# Mutations in a minibinder against a Microbacterium ATP-dependent endonuclease

The target was an ATP-dependent endonuclease from Microbacterium.

Target sequence: MSRTVILVEGESDRAALQAAAVTLRRPLSAEIAVMYGITNLLRHLEEHAADRIVVLYDAPEHHRVERALAHSSAQPSALFACERDLEEELIRAAGADRVLDVIEAEGDLPAWRALRGQPFHREYPVEEVLHRFMGSIGGRKLRYASALVAILRPDELPRPLVEVIQAASESR

Starting binder: DRAVENQLRILVSGLLRLAQALEQGQRGQAELILEAIAQKARIYFEETGESPEAFVERISELIREKLSQ

Structure prediction before any mutation:
């Protein structure tokens, strides 16, 4: 019995993939297993050794991924990477103006204005401050992962998300 | 209002994610998604004061749009 599992680092990755599958109209029959950190990759590869494995990770962690693969007899059938991380992929896909529109839709404009108004943050591009905003309070990454995907058209989805969903299809 | 439209798009995406989770038998994930939808819906109605009938029309239009892609 062939089973596909998608390994992701965090709950925000799972939420983004679920929302992207909705946008693509491609139901995911694959389980999405959250590793809670790339340092757990080897264990998850071994736990899923009988499965077809697809991995989503952040490119800056590539050396850790390579090390885990070198120590595992279980190998993923495909790996895909966010260039920096999921938040950067989504900010770049939506563009700053639409990210700000989602911040308003989520009721977070006062918190955004407070962060943006700090002297330290006035010197940075708005996209970098948006990235910091997403990471500054627990639960925000998760909430915005699905919210940002929800306002994107299918052709605007970050390539790593689309590729994971395509690779996870059982008929491929 | 763009903020209101985005709230509705986020709600529609959540509803469709909920349907997928239920279809896949992922009860725990479905309950978490439902809780998030309920919280966003409360915010939406508090901010807009919109009637249930208008809400249903808006949601139906967005779902049809998603399905037609």
């Amino acid at each position: 019995m062939s089973r596909t599992v998608i390994l992701v680092e965090g709950e925000s990755d799972r939420a983004a993939l679920q929302a992207a599958a909705v946008t693509l109209r491609r139901p995911l029959s694959a389980e999405i297993a959250v590793m809670y950190g790339i340092t757990n990759l080897l264990r998850h590869l071994e736990e899923h050794a009988a499965d077809r494995i697809v991995v989503l990770y952040d490119a800056p962690e590539h050396h850790r991924v390579e090390r885990a693969l070198a120590h595992s007899s279980a190998q993923p059938s495909a790996l895909f990477a966010c260039e920096r991380d999921l938040e950067e992929e989504l900010i770049r896909a939506a563009g700053a103006d639409r990210v700000l529109d989602v911040i308003e839709a989520e009721g977070d404009l006062p918190a955004w204005r407070a962060l943006r108004g700090q002297p330290f943050h006035r010197e940075y591009p708005v996209e970098e401050v948006l990235h910091r905003f997403m990471g500054s309070i627990g639960g925000r990454k998760l909430r915005y992962a699905s919210a940002l995907v929800a306002i994107l058209r299918p052709d605007e989805l970050p390539r790593p998300l689309v590729e994971v969903i395509q690779a996870a299809s059982e008929s491929r | 209002d763009r903020a209101v439209e985005n709230q509705l798009r986020i709600l529609v995406s959540g509803l469709l994610r909920l349907a997928q989770a239920l279809e896949q038998g992922q009860r725990g994930q479905a309950e978490l998604i439902l809780e998030a939808i309920a919280q966003k819906a409360r915010i939406y109605f508090e901010e807009t004061g919109e009637s249930p009938e208008a809400f249903v029309e808006r949601i139906s239009e967005l779902i049809r749009e998603k399905l037609s892609q």

All the structures and binding outcomes here were computed, and none was measured in an experiment.

1. Arg9His and Gln20Phe, when placed in the starting design, were predicted to be unfavorable to binding. In the binder's first helix, His9 only grazed the target's Ala150 and Ile151, as the arginine had. Phe20 settled against the target's Val22 and Pro27, which the glutamine had merely brushed. An aromatic ring should suit that nonpolar surface, so the contacts didn't explain the loss, and we kept the starting design as the working design.

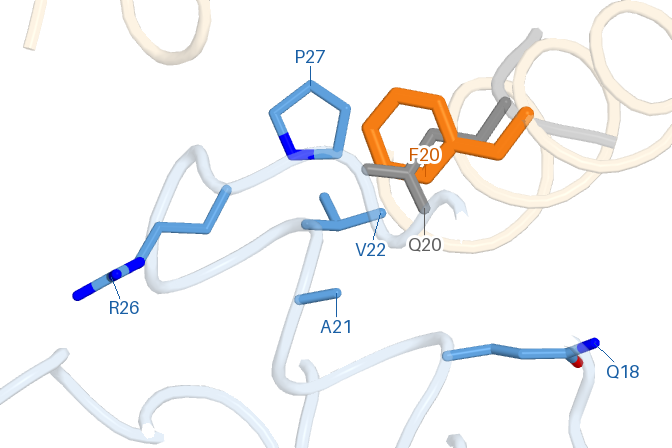
Gln20Phe beside the target's Val22 and Pro27, with the old side chain in gray, the new one in orange and target residues in blue. The close-ups each come from a single predicted structure, whose polar contacts are dashed; the text goes by what most predictions agree on, which may be fewer bonds.

2. Now, when it came to Arg17Glu and Gln24Asn, predicted binding got much worse. Arg17 had lain along the target's Ala15, Gln18 and Ala19 and hydrogen-bonded to Gln18, while Gln24 had only skimmed a target loop. The mutant couldn't be placed reliably, so its contacts were unknown. Shortening residue 17 and reversing its charge seemed the likelier cause.

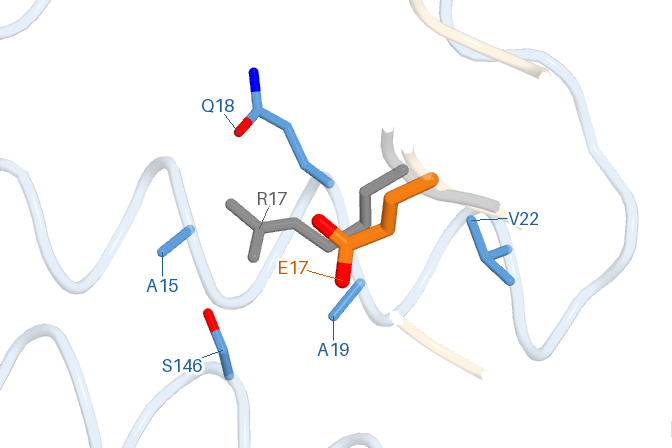
Arg17Glu with the target's Ala15, Gln18 and Ala19.

3. Once Asn6Thr, Arg17Gln and Gln29Phe were introduced, the design became a weaker binder in the prediction. Thr6 traded the target's Ile151 for Val102 and Ala105. Gln17 rested on the target's Ala19 and Val22, giving up the hydrogen bond to Gln18. Phe29, in the second helix, still touched that Gln18 but couldn't hydrogen-bond to the target's Arg14. Losing those polar links together may have been the cost.

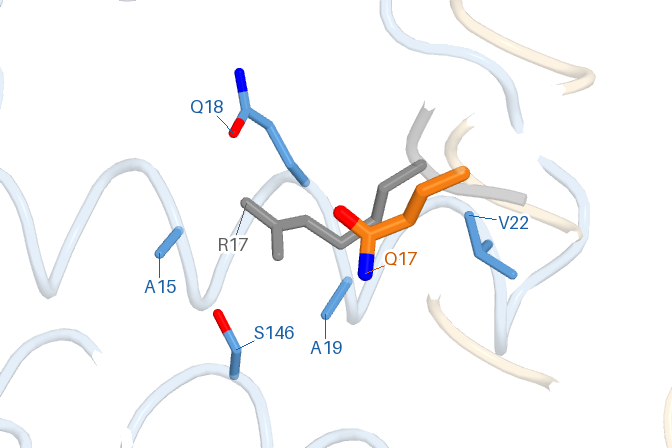
Arg17Gln near the target's Gln18, Ala19 and Val22.

4. With Arg2Asn and Leu67Val made, the binder was expected to grip the target more loosely than the working design did. Arg2 had formed a salt bridge with the target's Asp101, which the short, neutral asparagine hardly reached. In the third helix, Val67 kept its backbone hydrogen bond to the target's Arg25, but the binder's Arg17 slipped off Ala15. Any of these changes, including the smaller side chain at 67, could have contributed.

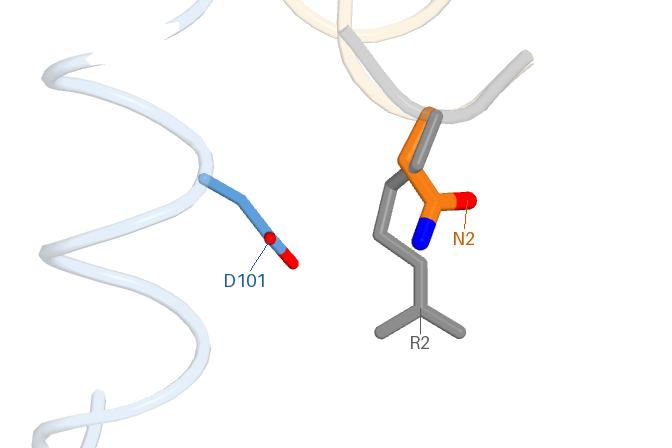
Arg2Asn opposite the target's Asp101.

5. The mutant carrying Ala3Leu, Gln7Asp, Ser13Glu and Arg17Gln, set against the working design, was a roughly equivalent binder by computation. It sat differently, though. Leu3 and Asp7 lost the contacts with the target's Glu104 and Ala105, Glu13 left Ala150 for a salt bridge with the target's Arg25, and Gln17 moved to Val22 and Pro27. The new charge pair perhaps offset the losses. We didn't carry these mutations forward.

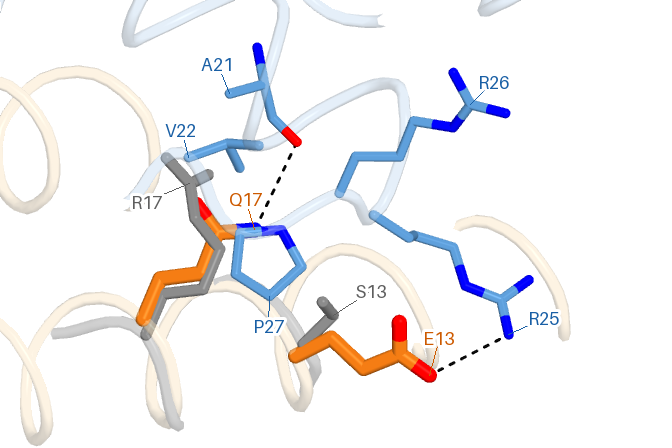
Arg17Gln and Ser13Glu near the target's Val22, Arg25 and Pro27, with the old binder laid onto the new pose.

6. Arg9Glu, Lys40Arg and Gln69Phe together seemed, in the prediction, highly unfavorable to binding. Arg40, in the second helix, kept the salt bridge to the target's Glu106 and added a hydrogen bond to the backbone of Arg143. Phe69, at the binder's tail, leaned on the target's Arg25, though Leu67 lost its bond there. Glu9 stayed on the fringe. The contacts gave no clear reason for so large a drop, although the charge reversal at 9 was a candidate.

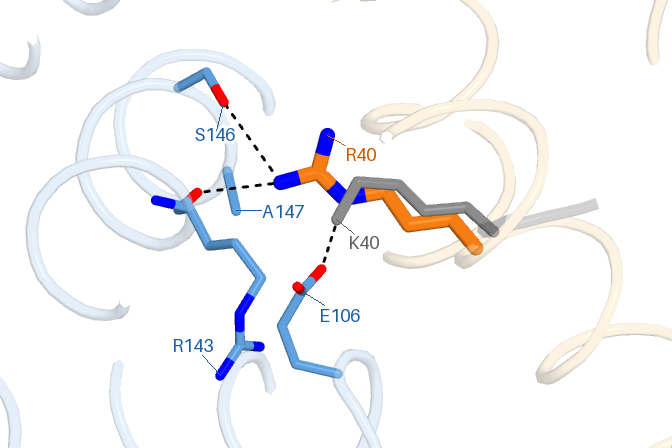
Lys40Arg with the target's Glu106 and Arg143.

7. When it came to Asn6Thr and Lys66Arg, modelled binding got better, and this mutant became the working design. Thr6 again left the target's Ile151 for Val102 and Ala105, nonpolar neighbors that suit its methyl group. Arg66, in the third helix, touched the target as lightly as the lysine had, and the binder's Gln29 lost its bond to Arg14. The threonine looked the likelier contributor, though it hadn't been tested alone.

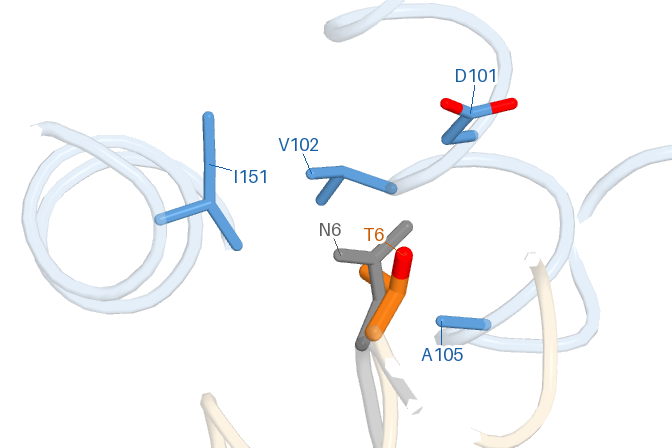
Asn6Thr among the target's Val102, Ala105 and Ile151.

8. Once Arg17Met, Gln20Leu and Gln69Ile were introduced, the design became a weaker predicted binder. Met17 covered the target's Gln18, Ala19 and Val22 but lacked arginine's hydrogen bond. Leu20 reached the target's Pro27, while Ile69 drifted from Arg25, losing a backbone hydrogen bond. The added nonpolar contact apparently didn't make up for what was lost.

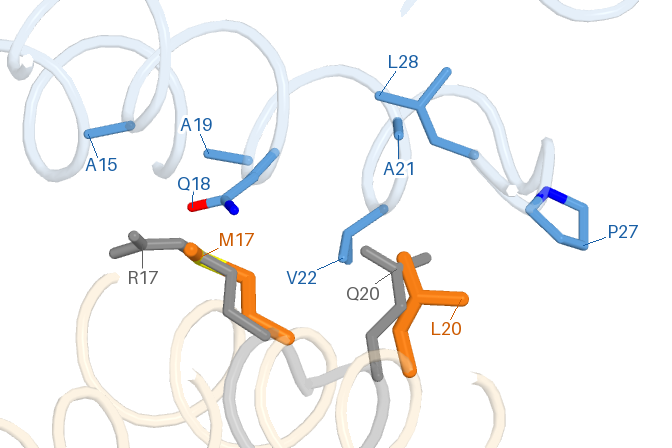
Arg17Met and Gln20Leu by the target's Gln18, Ala19, Val22 and Pro27.

9. After Arg17Asn and Gln20Tyr were made, the binder was expected to hold the target far more loosely. No trustworthy pose emerged, so there were no new contacts to read. Asparagine may have been too short to replace arginine along the target's Ala15, Gln18 and Ala19, or tyrosine may have fitted poorly beside Pro27.

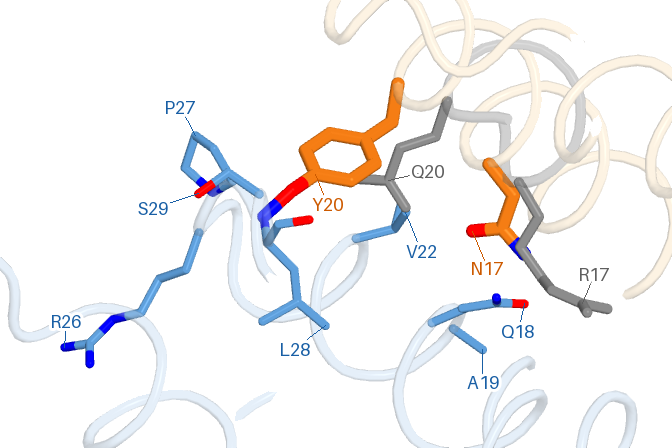
Gln20Tyr and Arg17Asn with the target's Gln18, Ala19, Val22 and Pro27.

10. The Arg2Gln and Leu67Tyr mutant was computed to bind about as well as the working design, which we retained. Gln2 gave up the salt bridge to the target's Asp101. Tyr67 laid its side chain against the target's Arg25, where leucine had offered a backbone hydrogen bond. So either the bridge was dispensable or the ring compensated for it.

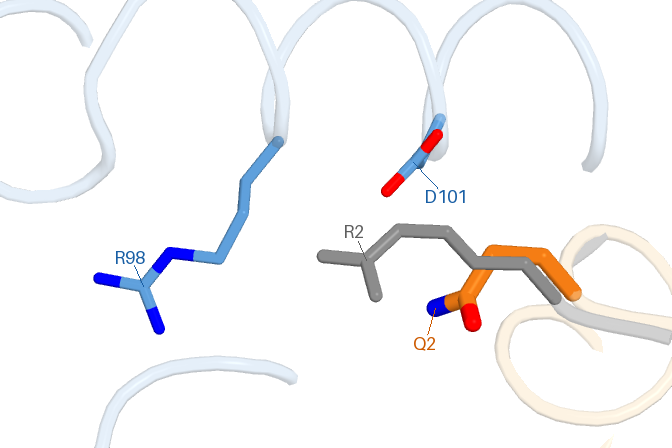
Arg2Gln near the target's Arg98 and Asp101.

11. Placed in the working design, Arg17Gln and Gln29His appeared unfavorable to predicted binding. Both original residues had been hydrogen-bonding to the target's Gln18. Gln17 now shifted toward the target's Ala19 and Val22, and His29 made only glancing contact. Leaving Gln18 without either partner was a plausible reason for the decline.

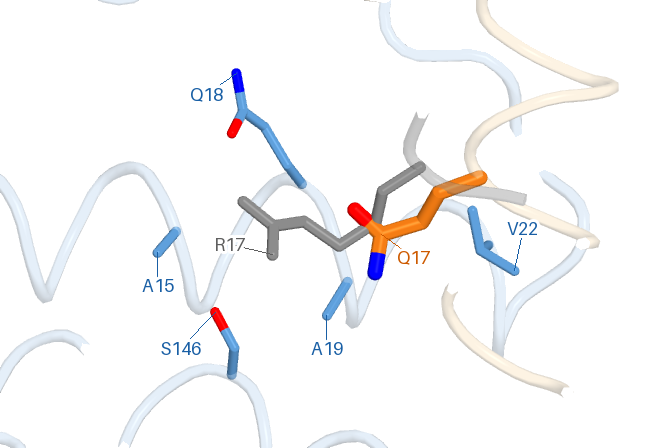
Arg17Gln beside the target's Gln18, Ala19 and Val22.

12. As for Arg17Lys, Ile33Val and Lys40Arg, computed binding got much worse. Lys17 preserved the charge but abandoned the target's Ala15, Gln18 and Ala19 for Val22, suggesting that charge alone wasn't what arginine had supplied. Val33, in the second helix, lost a faint touch on the target's Gln18, and Arg40 maintained the bridge to Glu106. The blame couldn't be assigned to any one mutation.

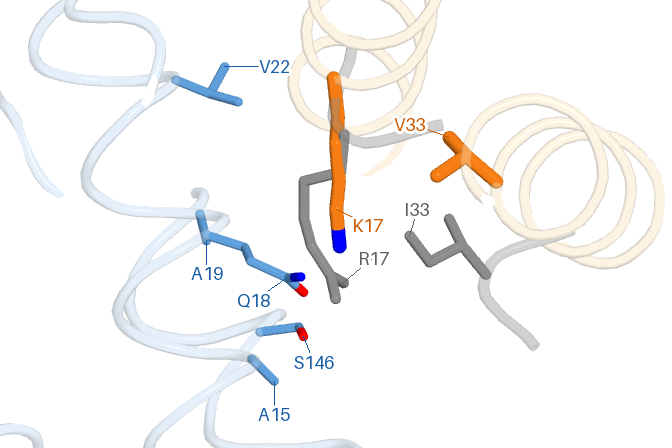
Arg17Lys and Ile33Val near the target's Gln18, Ala19 and Val22.

13. Once Ser13His, Arg17Gln and Glu47Tyr were introduced, the design became a tighter binder in the model, and we kept all three. The small Ser13 had rested only on the target's Ala150. His13 also reached Ala19 and Val22, and hydrogen-bonded to Thr23 and the Ala19 backbone. In the second helix, Tyr47 hydrogen-bonded to the target's Glu104, replacing an acid that had made no lasting contact. These gains probably outweighed the retreat of Gln17 to the target's Val22.

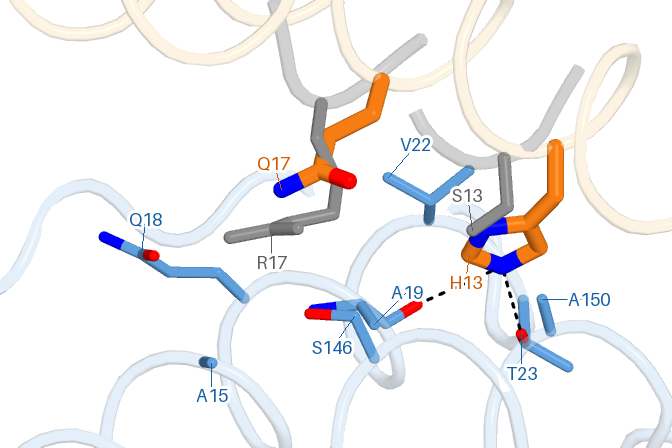
Arg17Gln and Ser13His with the target's Ala19, Val22, Thr23 and Ala150.

14. With Gln7His, Ile10Leu and Arg66Lys made, the predicted grip was looser than the working design's. His7 and Leu10 reproduced the old contacts, with the target's Ala105 and with Ala147 and Ile151 respectively. Arg66, however, had by now come to lie against the target's Arg25 and hydrogen-bond to it and to the Val22 backbone, and Lys66 lost that hold. This may have mattered, as may the loss of the bond from the binder's Gln29 to Gln18.

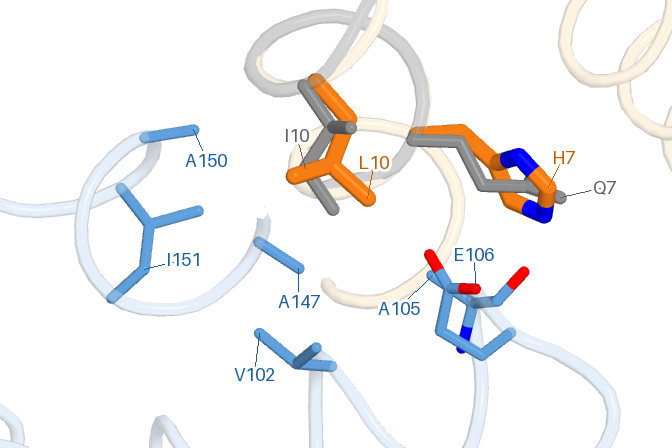
Ile10Leu and Gln7His against the target's Ala105, Ala147 and Ile151.

15. The Arg9Lys and His13Trp mutant, set against the working design, was a far weaker binder by prediction. Lys9 loosened the contact that arginine had developed with the target's Ile151. Trp13 kept histidine's neighbors and its bond to the target's Thr23, but not the bond to the Ala19 backbone. The binder's Gln29 and Arg66 also lost hydrogen bonds, so the bulky indole may have wedged the surfaces apart.

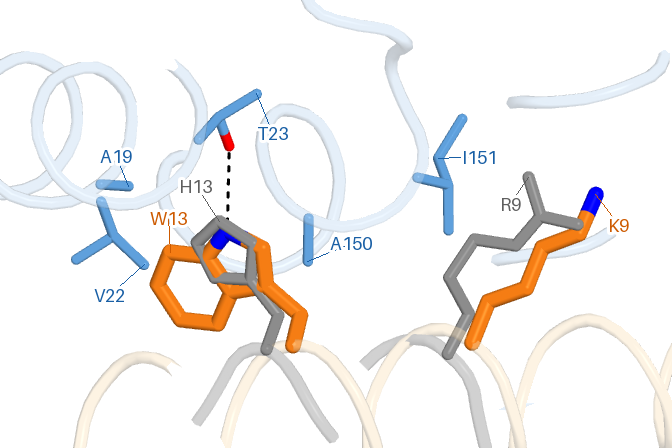
His13Trp and Arg9Lys by the target's Ala19, Thr23 and Ile151.

16. Gln7Met and Arg66Trp were predicted to be favorable to binding, and both joined the working design. Met7 stayed on the target's Ala105, without glutamine's hydrogen bond to its backbone. Trp66 lost the bond to the target's Val22 but kept the backbone bond to Arg25 and lay against that residue. Replacing a nearby positive charge with an aromatic face plausibly relieved repulsion, although Met7 and a new contact between the binder's Leu16 and Val22 could have shared the credit.

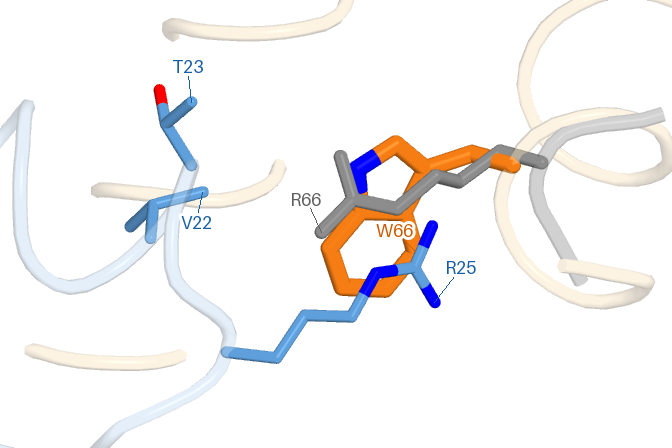
Arg66Trp beside the target's Val22, Thr23 and Arg25.

17. Now, with Leu16Arg and Ile43Tyr, modelled binding stayed about where it was, and neither was kept. Arg16, in the first helix, held leucine's contact with the target's Val22 and added a hydrogen bond to its backbone, but brought a positive charge near Arg25. Tyr43, in the second helix, reached the target's Gly107, where isoleucine had only brushed Ala105 and Glu106. Gains and penalties may have cancelled.

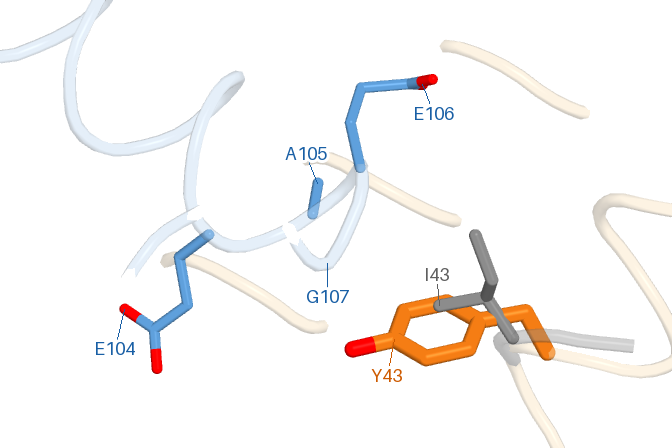
Ile43Tyr near the target's Ala105, Glu106 and Gly107.

18. Once Ala3Val, His13Asn, Gln20Phe and Lys40Arg were introduced, the design became a tighter predicted binder, and all were kept. Val3 added the target's Ala105 to its contact with Glu104. The compact Asn13 lost the bond to the target's Thr23 but preserved the one to the Ala19 backbone. Phe20 traded a hydrogen bond for broader contact across the target's Ala21, Val22 and Pro27. Arg40 supplemented its salt bridge with hydrogen bonds to the target's Ser146 and Arg143 backbone. Phe20 and Arg40 had both appeared in losing mutants, so the credit belonged to the combination.

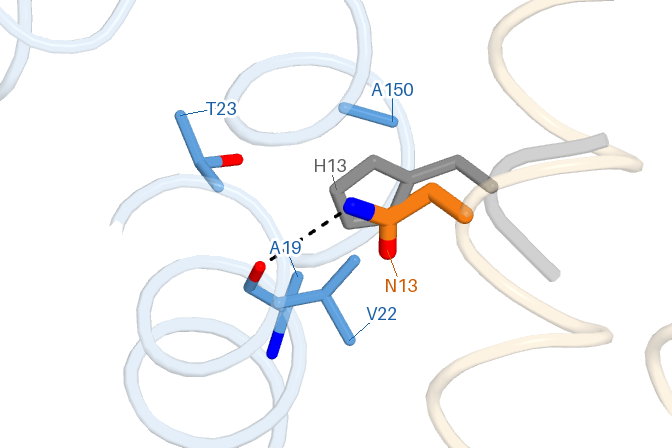
His13Asn among the target's Ala19, Val22, Thr23 and Ala150.

That mutant was the best overall, with a confidently modelled interface and far better predicted binding than the starting design.

Final binder: DRVVETMLRILVNGLLQLAFALEQGQRGQAELILEAIAQRARIYFEYTGESPEAFVERISELIREWLSQ

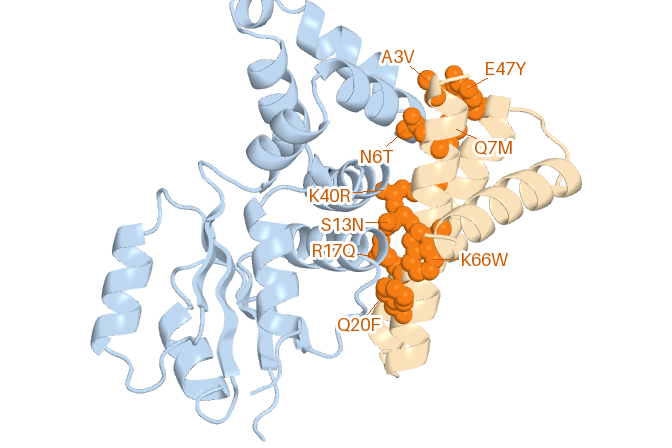
The final complex, with the target in pale blue, the binder in pale orange and the side chains that differ from the start as orange spheres.

So what did this target want? With the caution that no mutation was tested alone, the predictions favored a first helix presenting largely nonpolar surfaces. Val3, Thr6 and Met7 gathered around the target's Ala105, Ile10 covered Ala147 and Ala150, and Leu16 and Phe20 met Val22, with the ring extending to Pro27. At binder position 13, they favored a medium-sized polar side chain, histidine or asparagine, that could hydrogen-bond to the target's Ala19 backbone.

Around that core, the favored design offered the target's acids suitable partners: Arg2 for Asp101, Arg40 for Glu106 and the Tyr47 hydroxyl for Glu104. Its Gln29 hydrogen-bonded to the target's Gln18, and its uncharged, aromatic Trp66 lay against Arg25.

The predictions argued against tryptophan at binder position 13 and against stripping the target's Gln18 of its hydrogen bonds. Position 17 did best as arginine, or as glutamine alongside a larger polar residue at 13, while mutants with glutamate, asparagine, lysine or methionine there all fared worse. So did every mutant that replaced the binder's Arg9, which made it a residue to leave alone despite its modest contacts.